Tuning an antibody against an archaeal AsnC/Lrp domain

The starting design was an antibody Fv whose heavy chain (HC) and light chain (LC) sat across a strand, a helix and the connecting loop of its target, an AsnC/Lrp ligand binding domain-containing transcription regulator from a Candidatus Lokiarchaeota archaeon. All structures here were modelled, and every binding effect is a prediction rather than a measurement.

Target sequence: MTVKALIFCKIFHSSTKRVVEQFNQISEIRKVFSLTGDYDILCEVQVENTEMLYKVFSEKIDPIEGIAKTNTHVIMKSWEK

Starting design: VH: QVQLQQWGAGLLKPSETLSLTCAVYGGSVSLKLWSWIRQPPGKGLEWIGEIDNSEETNYNPSLKSRVTMSVDTSKNQFSLKVSSVTAADTAVYFCARLGSHPPAMNVWGKGTTVTVSS VL: QSVLTQPPSASGTPGQRVSISCSGSSSEIRDHNVWWYQQLPGTAPKLLIFNNSLRPSGVPDRFSGSKSGTSASLAISGLRSEDEADYYCAADLISQNLYVFGTGTKVTVL

Here is the predicted structure of the unmutated complex.
């Protein structure tokens, strides 16, 4: 897998459970976190390339009802212990 | 697949209230963000504001005191009012959907020309 | 008031490369993703670039976006007559609950 992104999500009232359940059915979404602060959910997406990233965004994530807005950052490099 | 049809009065006198309506087809007005944008003749785009189905709003600070948006879920419509208009409010007004991901204006109405006489 | 500044016009001949800048503050450009819209004469705007450099399905790869510091840029390579349009950058200032359009650039194909 060559492209990863972090998607910070603001969720409409009472929609968190439905959104998380739909995220769990999307194989490209590898991790889902509930957050404190200005965002409600963070998910990590992993795909083969940027064309697939757009397809996942537009075809799988955008249709989910209950997501108000997202803020996405493509991961350029990571450091792990 | 989502389409927007908009309408409203196109000719106003100063001090009147501009009122525009946008109908949503091929989708629900609920659980999405809806926006109004205007474009004065020969000039650029100006974001007016956004609203959701709970009628929580964010307005452009320069217009906030005169702008009201609303949602009618039973008719699947959302609306814009701008009070106390002047010639400076002459513009083409667009309704648009803000996509949740990516958060971009991905569906636009065709525009409504509003002229405020001087 | 937040404003993203673009040159008012740009021009080129068919086949040339044209670049359009979009300048803002750190709180606008550096800290947020930038979008680009194309507005053909007499029509509503159309999304051209999202998240600084990504293309929606159906947008030709001769359109490219980039961002560095407080400036973003749209480039059109292989300019064609159908590219004659107005181009707007935009930013969703999500931390401020504001959406901001750039001042717009009219591209003319000579």
């Amino acid at each position: 897998m060559t492209v990863k992104a972090l998607i910070f999500c603001k969720i409409f009232h009472s929609s968190t459970k439905r959104v998380v359940e739909q995220f769990n059915q999307i194989s490209e979404i590898r991790k889902v976190f509930s957050l404190t602060g200005d965002y409600d959910i963070l998910c990590e997406v992993q795909v083969e390339n940027t064309e697939m990233l757009y397809k996942v965004f537009s075809e799988k994530i955008d249709p989910i009802e209950g997501i108000a807005k997202t803020n996405t950052h493509v991961i350029m490099k990571s450091w792990e212990k | 697949q989502v389409q927007l049809q908009q309408w409203g009065a196109g000719l106003l006198k100063p001090s009147e209230t501009l009122s525009l309506t946008c109908a949503v087809y091929g989708g629900s007005v609920s659980l999405k963000l809806w926006s109004w944008i205007r474009q004065p003749p020969g000039k650029g785009l100006e974001w007016i504001g956004e609203i959701d189905n709970s009628e929580e709003t964010n307005y452009n600070p320069s217009l906030k005191s005169r702008v009201t948006m609303s949602v009618d879920t039973s008719k699947n419509q959302f609306s814009l009012k701008v009070s106390s208009v002047t010639a400076a409010d002459t513009a083409v007004y667009f309704c648009a959907r803000l996509g949740s991901h990516p958060p971009a204006m991905n569906v636009w109405g065709k525009g409504t020309t509003v002229t405020v006489s001087s | 008031q937040s404003v993203l500044t673009q040159p008012p016009s740009a021009s080129g001949t068919p086949g040339q490369r044209v670049s359009i800048s979009c300048s803002g503050s750190s709180s606008e450009i550096r800290d947020h993703n930038v979008w680009w819209y194309q507005q053909l004469p007499g029509t509503a705007p159309k999304l051209l670039i999202f998240n600084n450099s990504l293309r929606p399905s159906g947008v030709p790869d001769r359109f490219s976006g980039s961002k560095s510091g407080t400036s973003a840029s749209l480039a059109i390579s292989g300019l064609r007559s159908e590219d004659e349009a107005d181009y707007y950058c935009a930013a969703d200032l999500i931390s401020q609950n504001l959406y901001v359009f750039g001042t717009g650039t009219k591209v003319t194909v000579l």

Residues are numbered sequentially along each chain. Target K69 lay between two acids, HC E50 and LC D92, with HC L33, HC L98 and LC I94 against it. HC S100 and H101, in CDR-H3, hydrogen bonded to target D62 and T70. On one flank HC L31 met target F12 and E65, and on the other LC F50 rested against target Y54 and F57. Each variant was compared with the baseline, the best design up to that point.

Under HC L98W, the predicted interface became far weaker. The leucine had rested against target K69, and with tryptophan the antibody could not be placed reliably. The large ring probably did not fit beside that lysine.

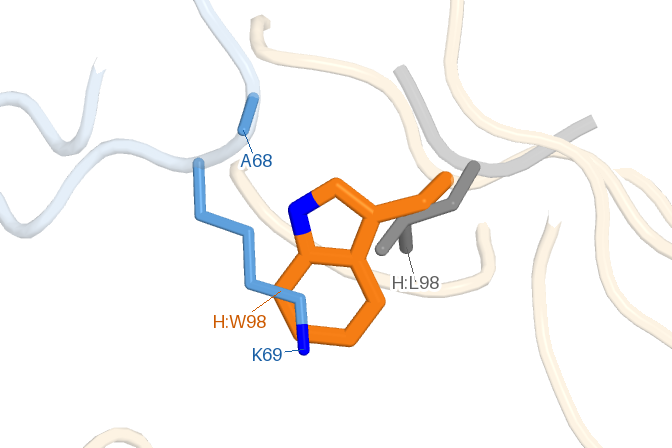
HC L98W beside target A68 and K69, with the old side chain in gray, the new one in orange and target residues in blue. Only one of the repeated predictions is pictured each time, with dashes for its possible hydrogen bonds; the description keeps to bonds found in a majority of the models.

HC L31F with LC N51D produced predicted binding about equal to the baseline's, so neither was kept. The phenylalanine met target F12 and E65 as leucine had. The aspartate preserved a hydrogen bond to the target T72 backbone and engaged that residue further, but losses at target D62 and T50 may have offset this.

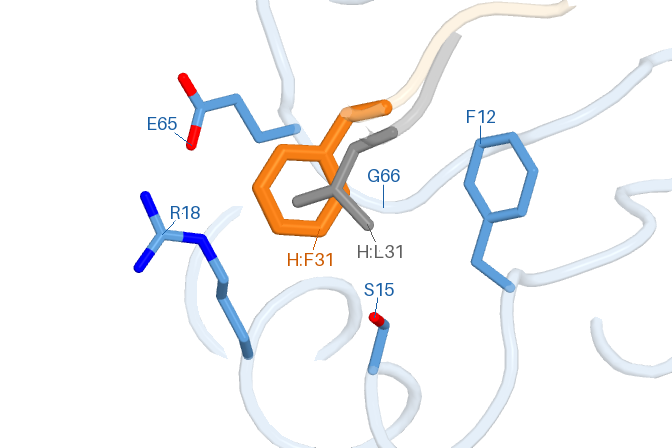
HC L31F near target F12, E65 and G66.

Versus the baseline, HC K32R with LC L54F was predicted to bind better, and both were carried forward. Arginine kept the lysine's hydrogen bond to the target D62 backbone and added a salt bridge. Phenylalanine extended the leucine's contact with target T50 to the hydrophobic L53 and V74. Either mutation, or both, could explain the gain.

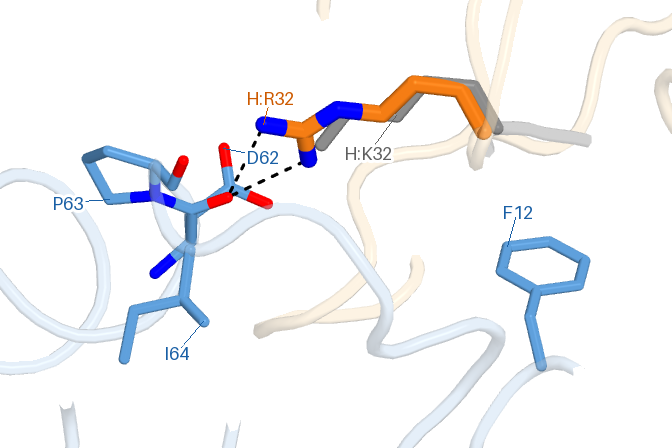
HC K32R beside target D62 and P63.

With HC L33I and LC F50E, the modelled interface became weaker. Isoleucine touched the same target residues as leucine: F12, A68 and K69. The glutamate, however, found no lasting partner where phenylalanine had met target Y54 and F57, and nearby LC contacts fell away. A charge probably suited this aromatic patch poorly.

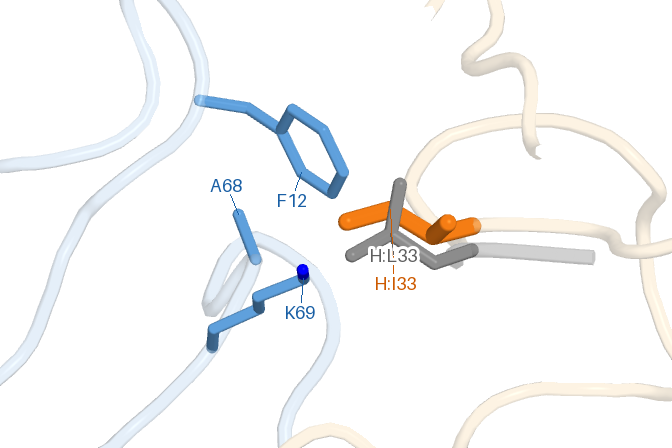
HC L33I among target F12, A68 and K69.

HC E50Q with LC D92W produced far looser predicted binding than the baseline. Both acids had formed salt bridges with target K69, and without them no dependable binding position emerged. Losing the lysine's charge partners was a likely cause, though the tryptophan's bulk may have contributed.

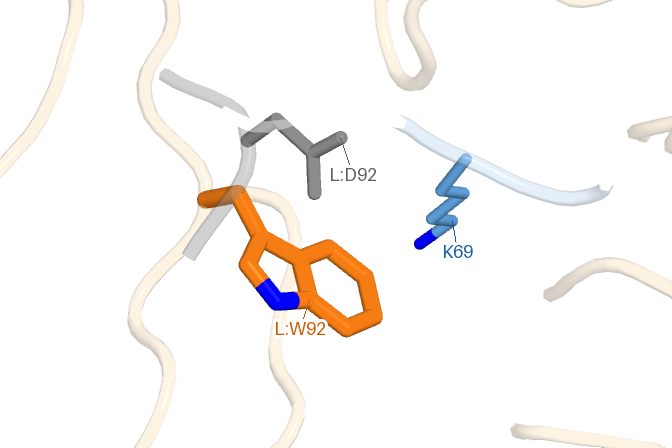
LC D92W beside target K69, with the variant laid onto the earlier design's pose.

Against the baseline, LC N33D was expected to bind worse. Asparagine had hydrogen bonded to the target T72 backbone, whereas aspartate only grazed that residue, and LC I94 lost its contacts. An amide can donate a hydrogen bond and a carboxylate cannot, which may have been the difference.

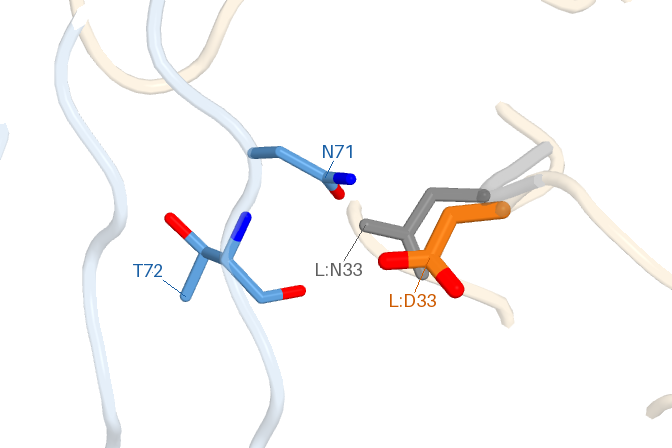
LC N33D near target N71 and T72.

Under HC R32F and LC D92K, the computed interface became far weaker. The old residues had made salt bridges to target D62 and K69, respectively, and the variant could not be placed with confidence. Putting a lysine next to target K69 plausibly caused repulsion, although the two mutations were not tested apart.

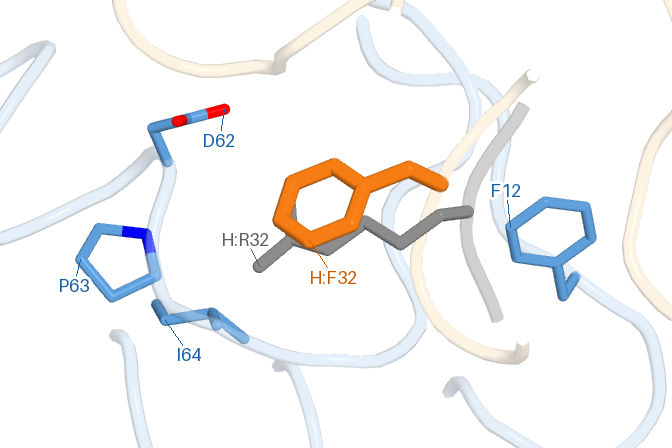
HC R32F near target D62 and P63, with the variant laid onto the earlier design's pose.

HC L33I with LC F50W gave roughly equivalent predicted binding, and the baseline stayed. Isoleucine lost touch with target F12, while tryptophan kept target Y54 and F57 and added L53. The LC D92 salt bridge also dropped out. Since HC L33I was tolerated here, the earlier loss more likely came from LC F50E.

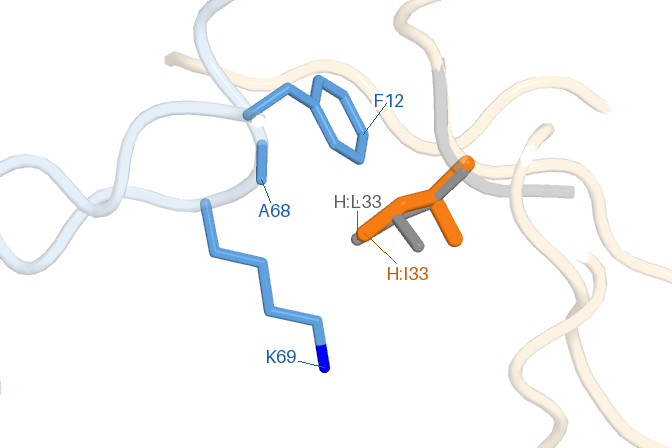
HC L33I in this variant, with target F12, A68 and K69.

Versus the baseline, LC F54Y was predicted to bind about equally well and was not kept. Both rings lay against target T50, L53 and V74, so the hydroxyl apparently added little.

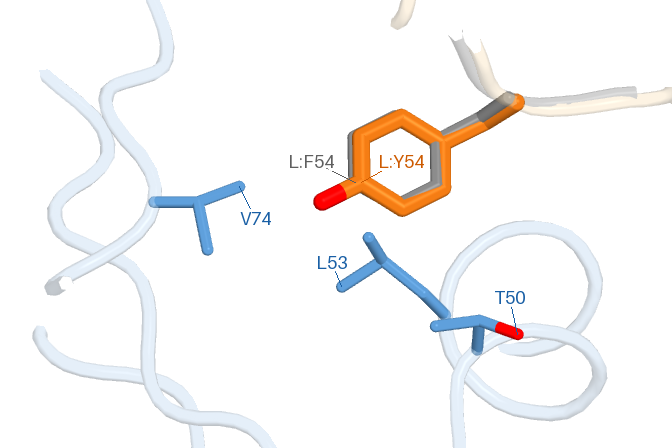
LC F54Y beside target T50, L53 and V74.

Under HC H101G and P103N, the predicted interface became far stronger, making this the baseline. Histidine had contacted target I7, F57, I61 and T70, whereas glycine only skimmed the surface. Asparagine hydrogen bonded to the backbone of target T70, a residue that proline had hardly reached. Elsewhere, HC P102 met target F57, and HC L31 gained a backbone hydrogen bond with target G66. Adding a glycine and removing a proline may have let the loop settle better, but neither could be credited alone.

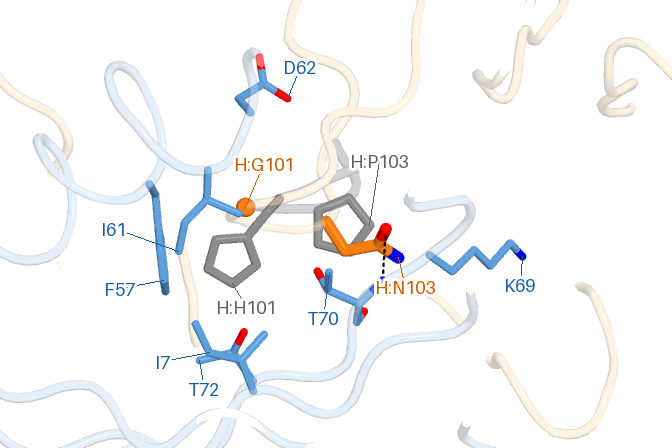
HC H101G and P103N near target F57, I61, D62 and T70.

HC P102L produced tighter predicted binding than that baseline and was kept. Leucine met target Y54 and F57 as proline had. Around it, the HC G101 backbone gained hydrogen bonds to target T70 and T72, while HC S100 lost one to T70. Leucine may have preserved the hydrophobic contact while freeing the backbone.

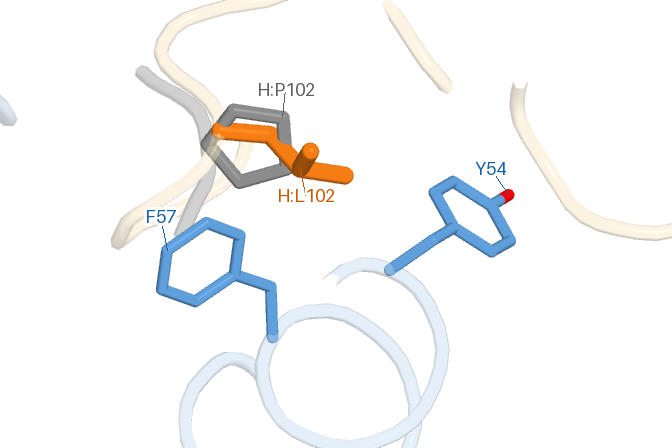
HC P102L beside target Y54 and F57.

Against the new baseline, HC L31I was predicted to bind worse. Leucine had touched target F12, E65 and G66, with a backbone hydrogen bond to G66. Isoleucine met target P63 and E65 without that bond, and HC R32 lost its hold on P63. Branching close to the backbone may have displaced the loop.

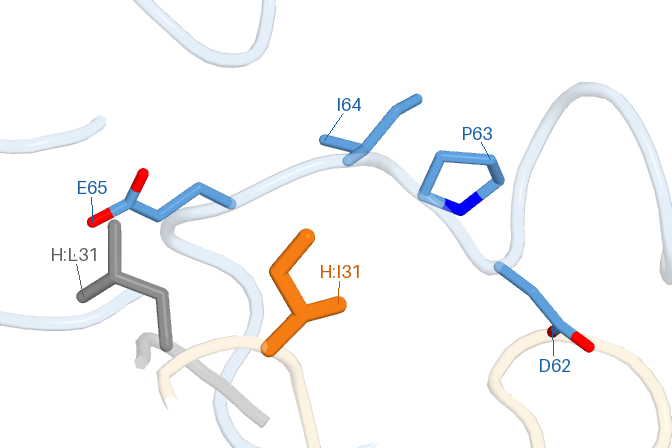
HC L31I near target P63 and E65, with the old binder laid onto the new pose.

With HC R32Y, the modelled interface became stronger, and the mutation was carried forward. Tyrosine gave up the arginine's bonds to target D62, kept the hydrogen bond to the P63 backbone and lay against E65. HC L33, L98 and S100 gained contacts with target F12, K69 and I67, respectively. Better packing seemingly outweighed the loss of salt bridges to target D62 from both HC R32 and R97.

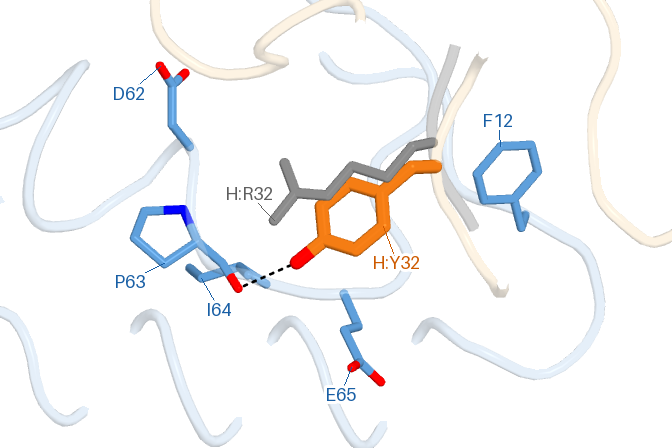
HC R32Y beside target D62, P63 and E65.

HC L102P with HC N103I produced far looser predicted binding than the baseline. Proline still met target Y54 and F57, and isoleucine joined it there. However, the asparagine's hydrogen bond to target T70 disappeared, as did those from HC G101, L102 and N106 to target D62. Reversing a helpful mutation probably explained part of the loss, and the isoleucine's new contacts did not compensate.

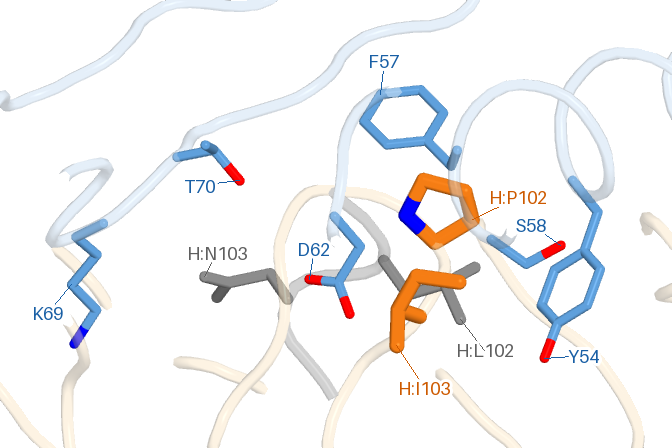
HC L102P and N103I near target Y54, F57, D62 and T70.

Versus the baseline, HC D52E was expected to bind about equally well and was left out. Both acids rested against target F12, and the extra length found no new partner.

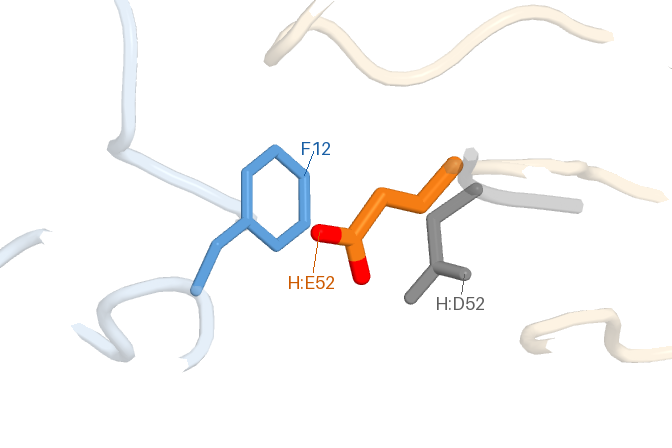
HC D52E beside target F12.

Under HC L31N, the predicted interface became neither clearly stronger nor weaker, so leucine stayed. Asparagine lost target F12 but kept E65 and the backbone hydrogen bond with G66. Set beside the isoleucine result, and phenylalanine's earlier tolerance, this suggested that backbone placement mattered more here than hydrophobicity.

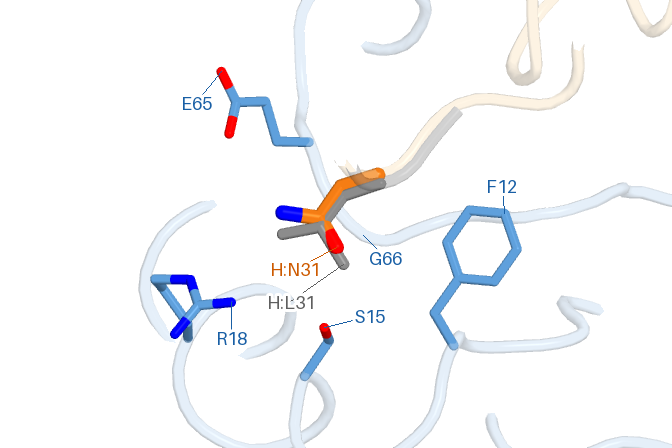
HC L31N near target F12, E65 and G66.

The best design carried HC K32Y, H101G, P102L and P103N together with LC L54F. It was predicted to bind far better than the start, with a confidently modelled interface.

Final design: VH: QVQLQQWGAGLLKPSETLSLTCAVYGGSVSLYLWSWIRQPPGKGLEWIGEIDNSEETNYNPSLKSRVTMSVDTSKNQFSLKVSSVTAADTAVYFCARLGSGLNAMNVWGKGTTVTVSS VL: QSVLTQPPSASGTPGQRVSISCSGSSSEIRDHNVWWYQQLPGTAPKLLIFNNSFRPSGVPDRFSGSKSGTSASLAISGLRSEDEADYYCAADLISQNLYVFGTGTKVTVL

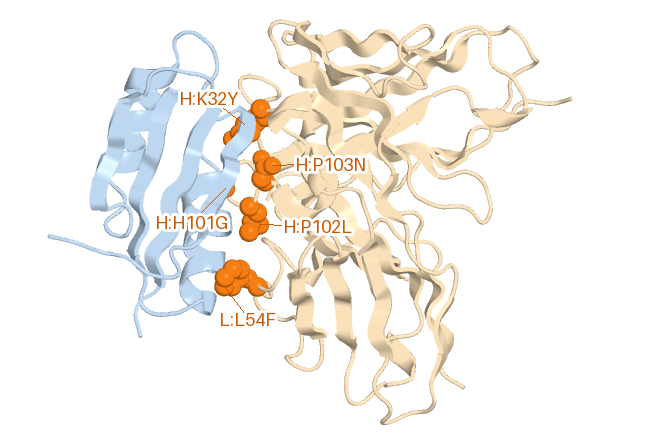
The final complex, with the target in pale blue, the binder in pale orange and side chains that differ from the start as orange spheres.

For this target, the predictions favored acids at HC 50 and LC 92 around target K69, with leucine rather than a bulky ring at HC 98. They favored hydrophobic cover for the target helix, from leucine at HC 102 and aromatic rings at LC 50 and LC 54. In CDR-H3, glycine at HC 101 paired with asparagine at HC 103 did best, in a loop hydrogen bonded to target D62 and T70. Tyrosine at HC 32 suited target P63 and E65, and asparagine at LC 33 suited the target T72 backbone. The changes to avoid were acids at LC 33 or LC 50, isoleucine at HC 31, proline at HC 102, and stripping target K69 of its acidic partners.